# Reading the interface between a minibinder and an ArsR-type protein

The target, an HTH arsR-type domain-containing protein from Sphingomonadaceae: MNALQVMSALAQTSRFEAFRVLVDALPEGMASSDIAAAIDTTPNTMSAHLAILERAGLVSSEKIGRSVIYRAETSTAEGLSEFLAHACQRGRTARKRHPAA

The starting minibinder, 70 residues long: SPPLPGESYAERKAREIAEFMFGWLLRVFNGDLDAMIRFLEKGIRETTDPDLRRNLRMVLRFTKEEKAAQ

Modelled complex:
């Protein structure tokens, strides 16, 4: 995995939002059309985003019946989940380096 | 994450991306902040993508702040 390639793939807002939507959709994943609708973009643009994200190792796809389902990769998604949990705590409590409670 | 005082929507989105990247790079570098700094400085010098450069600069700031806090 190339760290700079991952950062480049996520540097564009729409690609980052598509990735976030897929993290939130774990473990089920989403079809490309549902992701496009969720972030208000076109199917062609979404296909290009998903190709860039998949090449960077951030998403994978699986054919289930007649649908292609995309999922965020577990290792990268775990890092995002930990970040989101920490950011929420920052808004409510002090950092846990030296907890007061 | 909620916007900071005076922060635009675009600035908030860029910061959210950089916060994710910082957490992810900590895992990739196993907490080696000095190696992260070298990686980030090299990326800033070499990239031609202004969006990526902006993100790398934010992550570099976060990394230096974390190092100073240790």
């Amino acid at each position: 995995m190339n760290a700079l390639q991952v950062m480049s793939a996520l540097a564009q807002t729409s690609r980052f939002e598509a990735f976030r939507v897929l993290v939130d959709a774990l473990p089920e994943g989403m079809a490309s059309s549902d992701i496009a609708a969720a972030i208000d973009t076109t199917p062609n643009t979404m296909s290009a985003h998903l190709a860039i994200l998949e090449r960077a190792g951030l998403v994978s796809s699986e054919k289930i019946g007649r649908s292609v389902i995309y999922r965020a990769e577990t290792s990268t998604a775990e890092g995002l989940s930990e970040f989101l949990a920490h950011a929420c705590q920052r808004g409510r409590t002090a950092r846990k380096r030296h907890p007061a409670a | 994450s909620p916007p900071l005082p005076g922060e635009s929507y675009a600035e908030r989105k860029a910061r959210e991306i950089a916060e994710f990247m910082f957490g992810w790079l900590l895992r990739v570098f196993n907490g080696d902040l000095d190696a992260m700094i070298r990686f980030l400085e090299k990326g800033i010098r070499e990239t031609t993508d202004p969006d990526l450069r902006r993100n790398l600069r934010m992550v570099l700031r976060f990394t230096k702040e974390e190092k100073a806090a240790q």

The site is mostly helical. The target offers a largely nonpolar surface, including Ala3, Leu4, Val6, Met7, Leu10, Ala11, Phe16 and Leu80, along with charges at Glu17, Arg20, Glu78 and Glu82. Three binder helices meet it.

Every structure and outcome here comes from computation, and none from measurement. Edits are always in the binder, and each mutant is compared with the parent, the best design so far.

## The binder's helices against the target

Binder Leu40, in helix 2, only grazes target Met7, while Glu66, in helix 3, has no lasting contact. Does L40I with E66K strengthen the binder's hold? No, predicted binding gets weaker. Neither new residue engages the target, but the binder shifts, and its Phe20 loses target Leu10 and Leu80. The edits may act indirectly, through the packing of the binder's own helices.

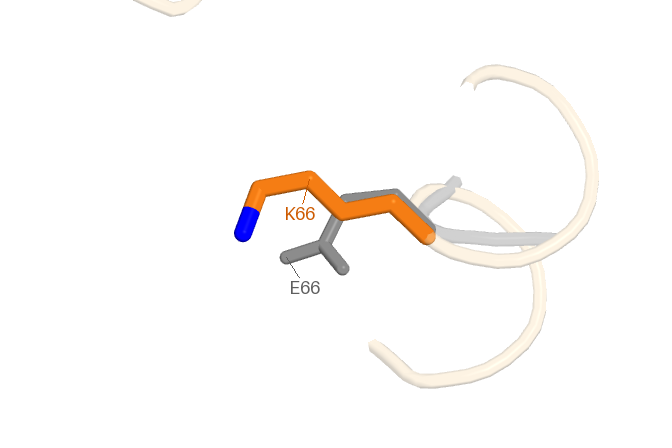
E66K, with no target residue near enough to draw; in the close-ups, old side chains are gray, new ones orange and target residues blue. Here and below, any dashes link polar atoms that lie close in one sampled model; the discussion ignores those that don't recur across predictions.

Binder Phe39, in helix 2, lies against target Ala3, Leu4 and Met7. Would you expect F39D to improve, impair or maintain binding? It is predicted to impair it severely. Aspartate keeps none of those contacts, and binder Leu56 also loses target Leu4. A short, charged side chain is probably a poor cover for this greasy patch.

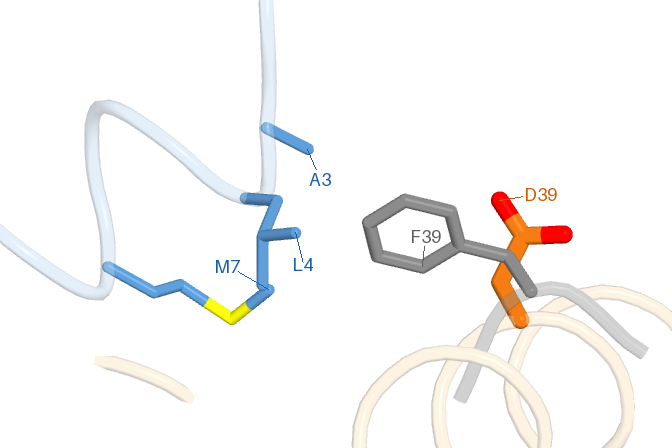
F39D beside target Ala3, Leu4 and Met7.

In helix 1, binder Glu19 touches target Phe83, and binder Met21 rests on target Met7 and Leu10. Suppose E19S and M21V are present: is this a poorer binder? Yes, a far poorer one by prediction, with no dependable placement on the target. Valine may lack methionine's reach, and both new residues favor helices less, but their effects cannot be separated.

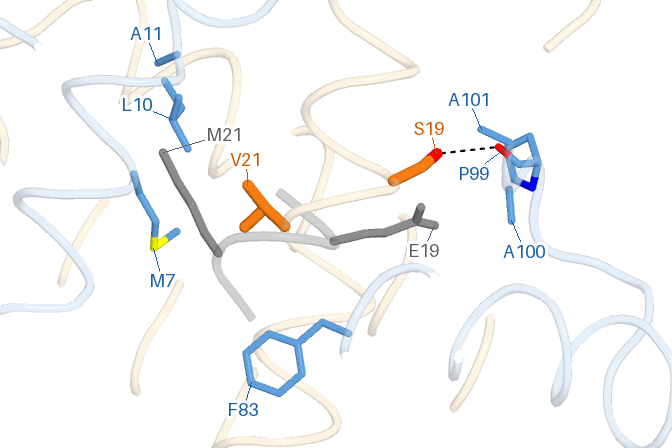
M21V and E19S, with target residues including Met7, Leu10, Ala11 and Phe83.

Binder Lys13, in helix 1, touches target Thr13 and forms a salt bridge with target Glu17, but sits near the like charge of target Arg20. Does K13E tighten the hold? No, modelled binding weakens. Glutamate still touches Thr13 and hydrogen-bonds to it, yet forms no bridge to Arg20. The lost pairing with Glu17 seems to matter more than the repulsion removed.

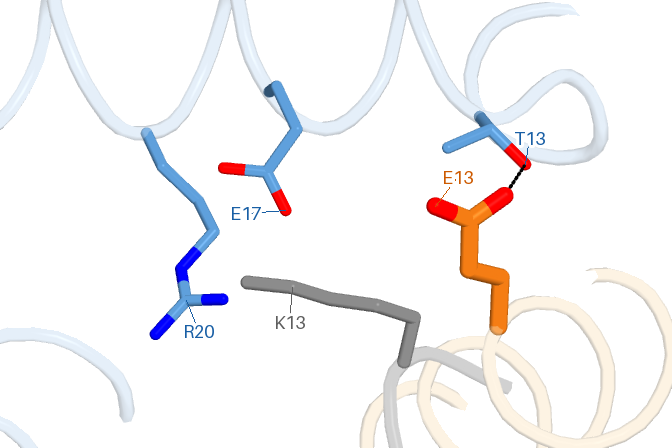
K13E with target Thr13, Glu17 and Arg20.

## Around target Ala11

Binder Met21 lays a flexible chain over target Met7 and Leu10. Does M21Y improve, impair or maintain binding? The prediction is that it impairs it. Tyrosine keeps both contacts and even hydrogen-bonds to the target backbone at Met7, Leu10 and Ala11. Contacts alone do not explain the loss, though burying a rigid ring and its hydroxyl may carry a cost.

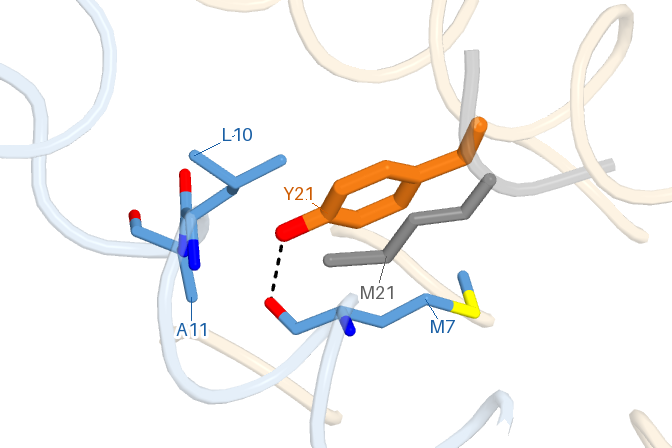
M21Y with target Met7, Leu10 and Ala11.

In binder helix 3, Asn55 brushes target Ala11, and Val59 brushes target Met7. With N55V and V59R, would the binder be poorer? Yes, it is predicted to be much poorer. Val55 settles against Ala11, but Arg59 finds no stable partner. The binder moves, separating its Phe20, Trp24 and Leu25 from target Leu80, Ala3 and Met7, respectively. A bulky charge near Met7 is a plausible cause, although neither edit is tested alone.

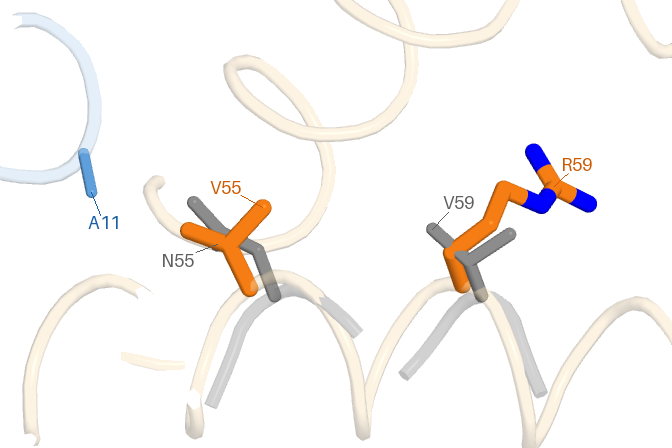
N55V and V59R with target Ala11.

Binder Ile17, in helix 1, meets target Ala11 and Phe16, and binder Asp51, in helix 3, also meets Ala11. Do I17L and D51L strengthen the grip? No, computed binding falls sharply, and the docking becomes uncertain. Leucine branches differently from isoleucine, and replacing aspartate removes a charge that may steady the start of helix 3. Either could matter.

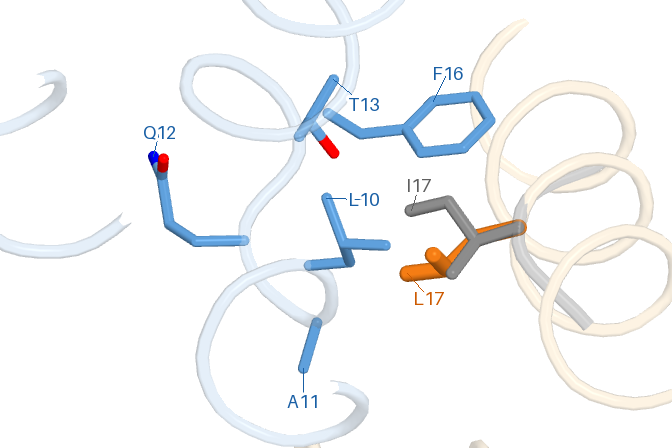
I17L with target Leu10, Ala11, Thr13 and Phe16.

## Charged and aromatic side chains

Recall that binder Lys13 pairs with target Glu17, while binder Phe39 covers target Ala3, Leu4 and Met7. What is your estimate for K13I with F39Y: improved, impaired or maintained? Impaired, the prediction says. In a shifted pose, Ile13 touches target Thr13 but has no salt bridge. Tyr39 keeps Ala3 and hydrogen-bonds to the backbone of Leu4, but leaves Met7. The new polar contacts apparently fail to repay these losses.

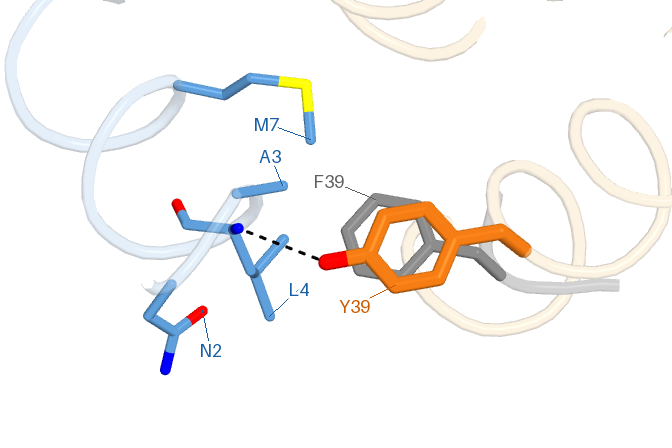
F39Y with target Asn2, Ala3, Leu4 and Met7.

In helix 1, binder Glu16 bridges to target Arg20 while lying near target Glu17, and binder Phe20 nestles among target Leu10, Phe16 and Leu80. Suppose we make E16T and F20L: does binding suffer? Yes, it is expected to suffer greatly, and no reliable pose emerges. Giving up a charge pair and a broad aromatic contact together may be too much, though each edit's share is unknown.

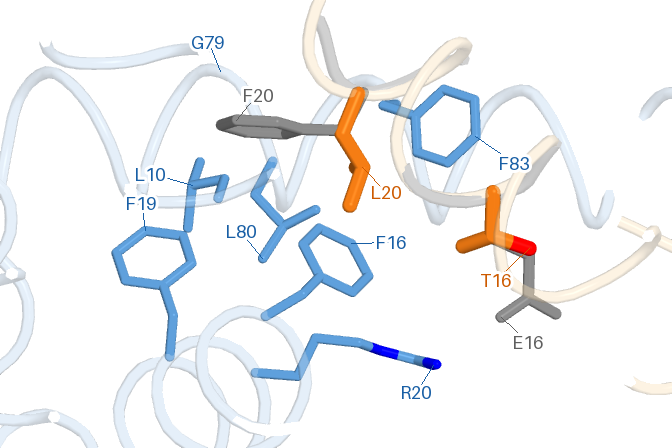
F20L and E16T, with target residues including Leu10, Phe16, Arg20 and Leu80.

Further along helix 1, binder Trp24 covers target Met1, Ala3 and Val6. Does W24F strengthen the hold? No, predicted binding stays roughly where it is. Phenylalanine reaches the same residues, although binder Leu52 loses target Leu4. The smaller ring seems sufficient, but the parent stays unchanged.

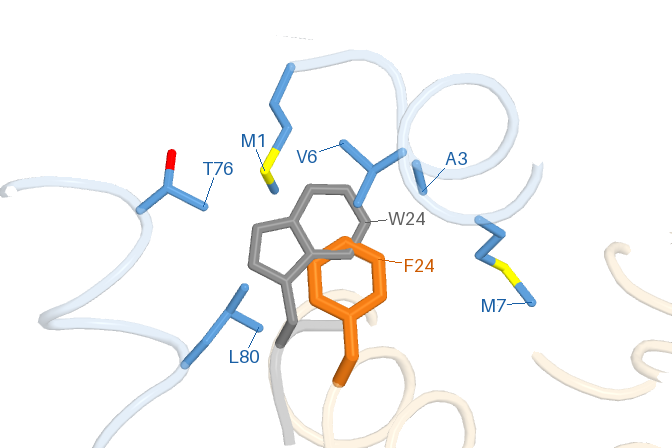
W24F, with target residues including Met1, Ala3 and Val6.

Binder Glu19 leans on target Phe83. Will the charge reversal E19K improve, impair or maintain binding? It is expected to maintain it. Lysine makes no lasting contact, and as the pose adjusts, binder Trp24 gains target Leu80 while binder Phe20 loses target Leu10. The glutamate's contact looks dispensable, though the edit is not kept.

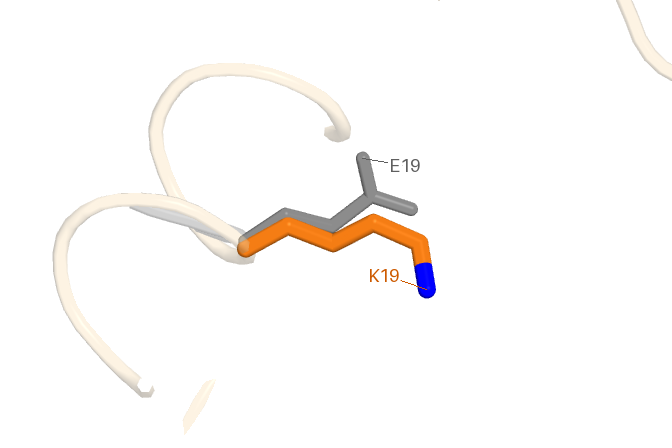
E19K, with no target residue near enough to draw.

## Around target Met7

Binder Leu52, in helix 3, fits against target Leu4, Met7, Ser8 and Ala11, and binder Lys13 holds its bridge to target Glu17. Would K13P with L52I make a poorer binder? Yes, a much poorer one in the prediction, which cannot place it with confidence. Proline may disturb helix 1 as well as removing the charge, and isoleucine may fit badly where leucine sits.

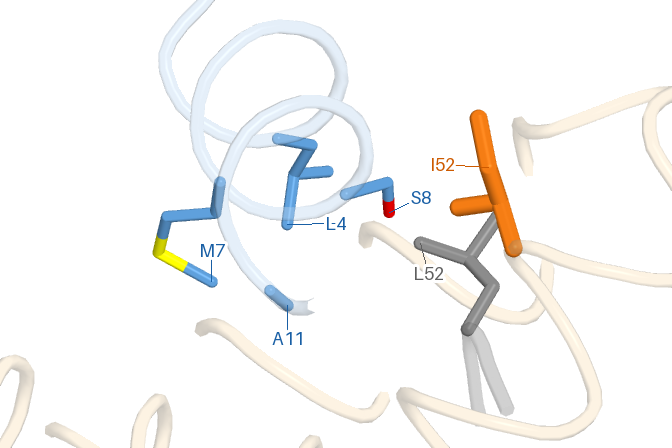
L52I with target Leu4, Met7, Ser8 and Ala11.

Binder Leu25, in helix 1, presses on target Met7. Does L25R give a firmer hold? No, modelled binding gets far weaker, and no trustworthy arrangement is found. This lone edit suggests that a long, charged side chain is hard to accommodate in the nonpolar cluster around Met7.

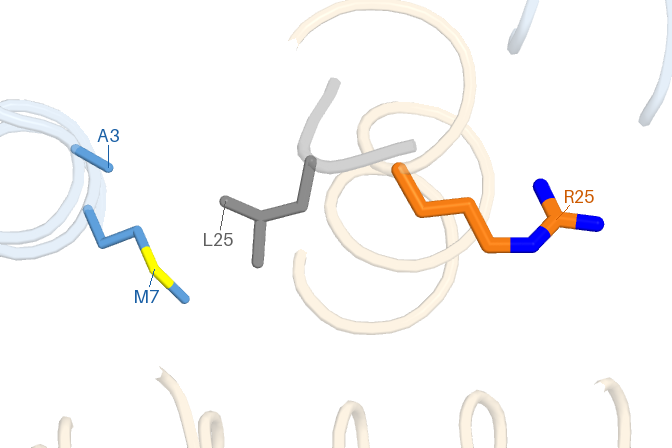
L25R with target Ala3 and Met7.

Binder Val59 only just reaches target Met7. Would you estimate that V59T helps, harms or preserves binding? It is predicted to preserve it, and the parent stands. Threonine, similar in shape, makes the same glancing contact, so this fringe position seems to tolerate a small polar group.

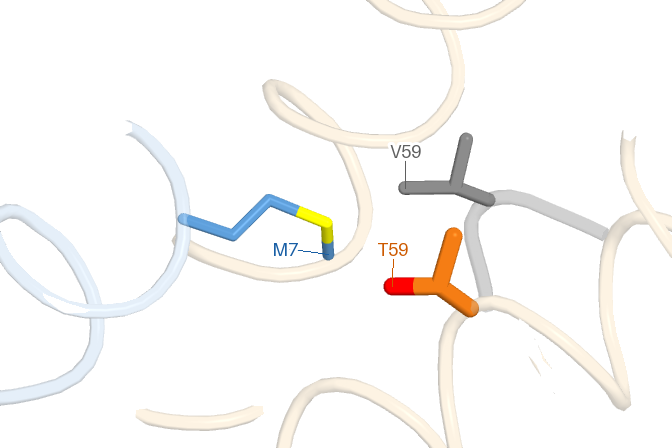
V59T with target Met7.

## Binder helix 3 opposite target Ala11

Binder Asn55 hardly touches target Ala11. Suppose N55Y is present: is the binder poorer? No, it is predicted to be better, and this mutant becomes the parent. Tyrosine lies properly against Ala11. Its broad ring probably covers nonpolar surface that the short amide leaves exposed.

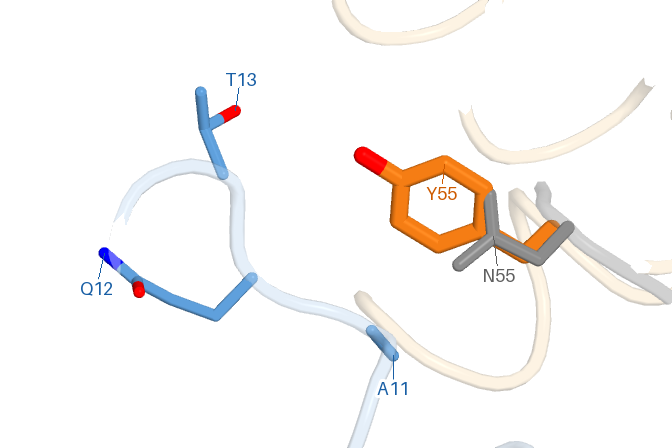
N55Y with target Ala11, Gln12 and Thr13.

In this parent, binder Met21 touches target Met7, Leu10 and Ala11, and binder Tyr55 shares Ala11. Do M21N and Y55N strengthen the hold? No, computed binding gets weaker. Asn21 keeps only Met7, which Asn55 merely skims, although binder Ile17 regains Ala11. Undoing the tyrosine presumably costs something, and a shorter, polar residue at position 21 may add to the loss.

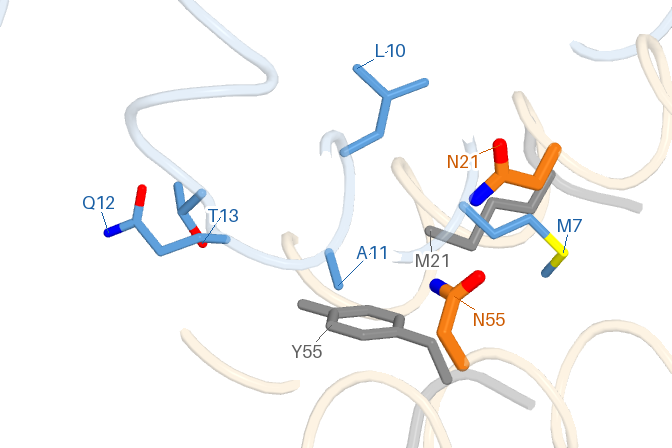
M21N and Y55N, with target residues including Met7, Leu10 and Ala11.

Binder Leu26, in helix 1, has no regular target partner, whereas binder Tyr55 covers target Ala11. Does L26N with Y55L improve, impair or maintain binding? By prediction it maintains it, and neither edit is carried forward. Asn26 stays off the target, while Leu55 meets target Met7 and Ala11. The pose shifts, bringing binder Trp24 onto target Leu80 and Phe83 and taking binder Met21 off target Leu10 and Ala11. Position 55 may need nonpolar bulk more than tyrosine specifically.

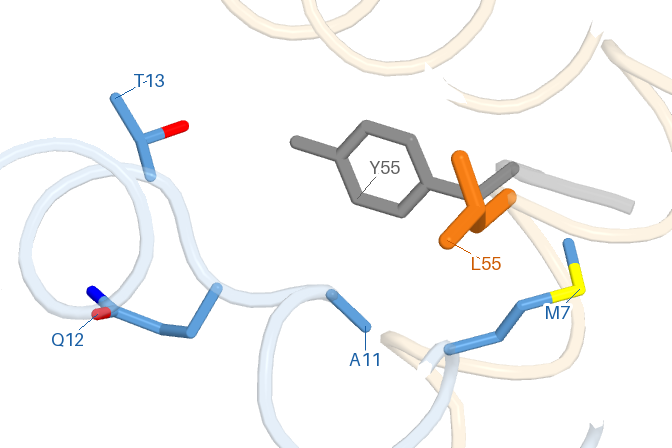
Y55L with target Met7, Ala11, Gln12 and Thr13.

## Along binder helix 1

Binder Gly23 scarcely meets target Phe83, and binder Trp24 now rests on target Ala3 and Val6. With G23R and W24F, would this be a poorer binder? No, a better one by prediction, and both edits enter the parent. Phe24 touches target Met1 as well as Ala3 and Val6, while Arg23 has no steady partner. Since W24F alone is neutral in the earlier parent, replacing glycine may help by stabilizing the helix, but G23R is never tested alone.

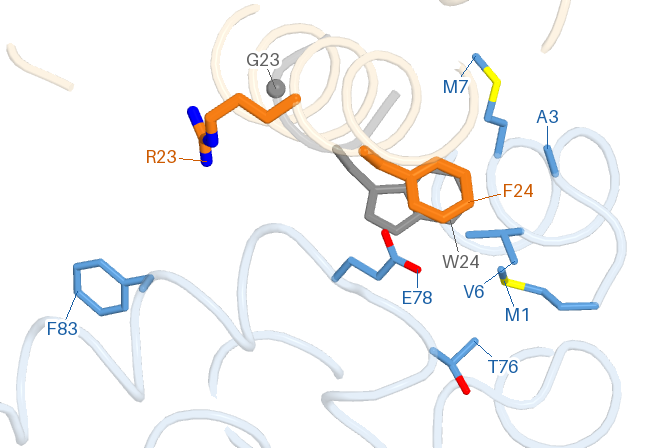
W24F and G23R, with target residues including Met1, Ala3, Val6 and Phe83.

Binder Ile17 now lies against target Thr13 and Phe16, while binder Arg27 touches target Glu78 and bridges to target Glu82. Do I17R and R27Y strengthen the hold? No, predicted binding becomes far weaker, with no convincing pose. One edit puts a charge into a nonpolar contact and the other removes a charge facing acidic residues, so both are plausible causes.

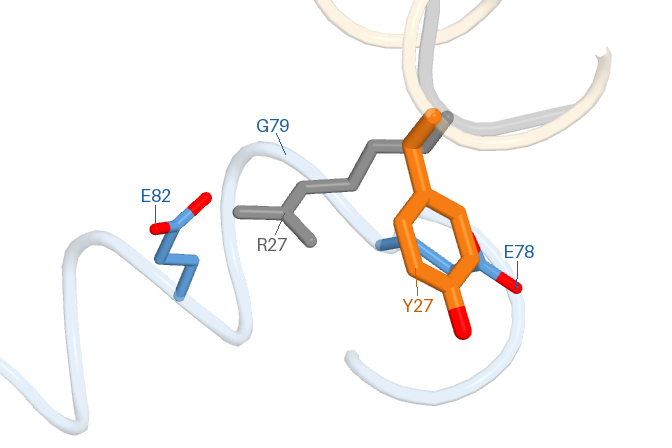
R27Y with target Glu78, Gly79 and Glu82.

## The whole interface

The best design overall carries G23R, W24F and N55Y: SPPLPGESYAERKAREIAEFMFRFLLRVFNGDLDAMIRFLEKGIRETTDPDLRRYLRMVLRFTKEEKAAQ

It is predicted to bind better than the starting design, with a confidently modelled interface.

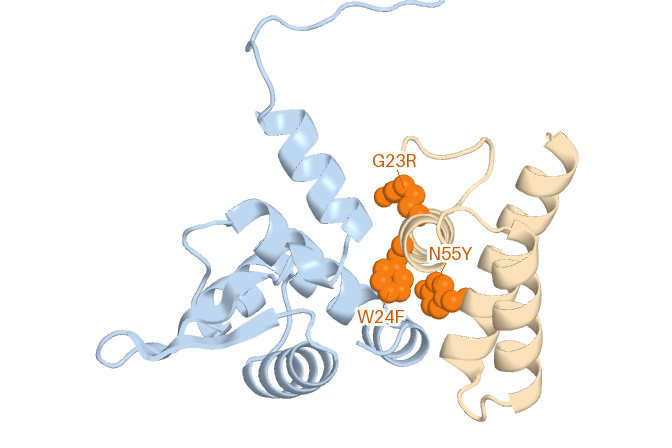
The final complex, with the target pale blue, the binder pale orange and side chains that differ from the start as orange spheres.

So what does this target want? The predictions favor a nonpolar cluster around target Met7, built from binder Met21, Leu25, Phe39, Leu52 and Leu56. Beside it, binder Ile17 and Phe20 cover target Phe16. Single edits support positions 21, 25 and 39, while the case for the others rests on paired edits or contacts alone. An aromatic ring at binder position 24 suits target Ala3 and Val6, and tyrosine, or perhaps leucine, at position 55 suits target Ala11.

Around that core, the predictions favor complementary charges: binder Lys13, Glu16 and Arg27 opposite target Glu17, Arg20 and Glu82, respectively. Binder positions 19 and 59 allow some change, and a helix-friendly residue may help at 23. They argue against putting charge into the cluster around target Met7, giving up the salt bridge at binder position 13, or assuming that added hydrogen bonds will outdo a well-fitted nonpolar side chain.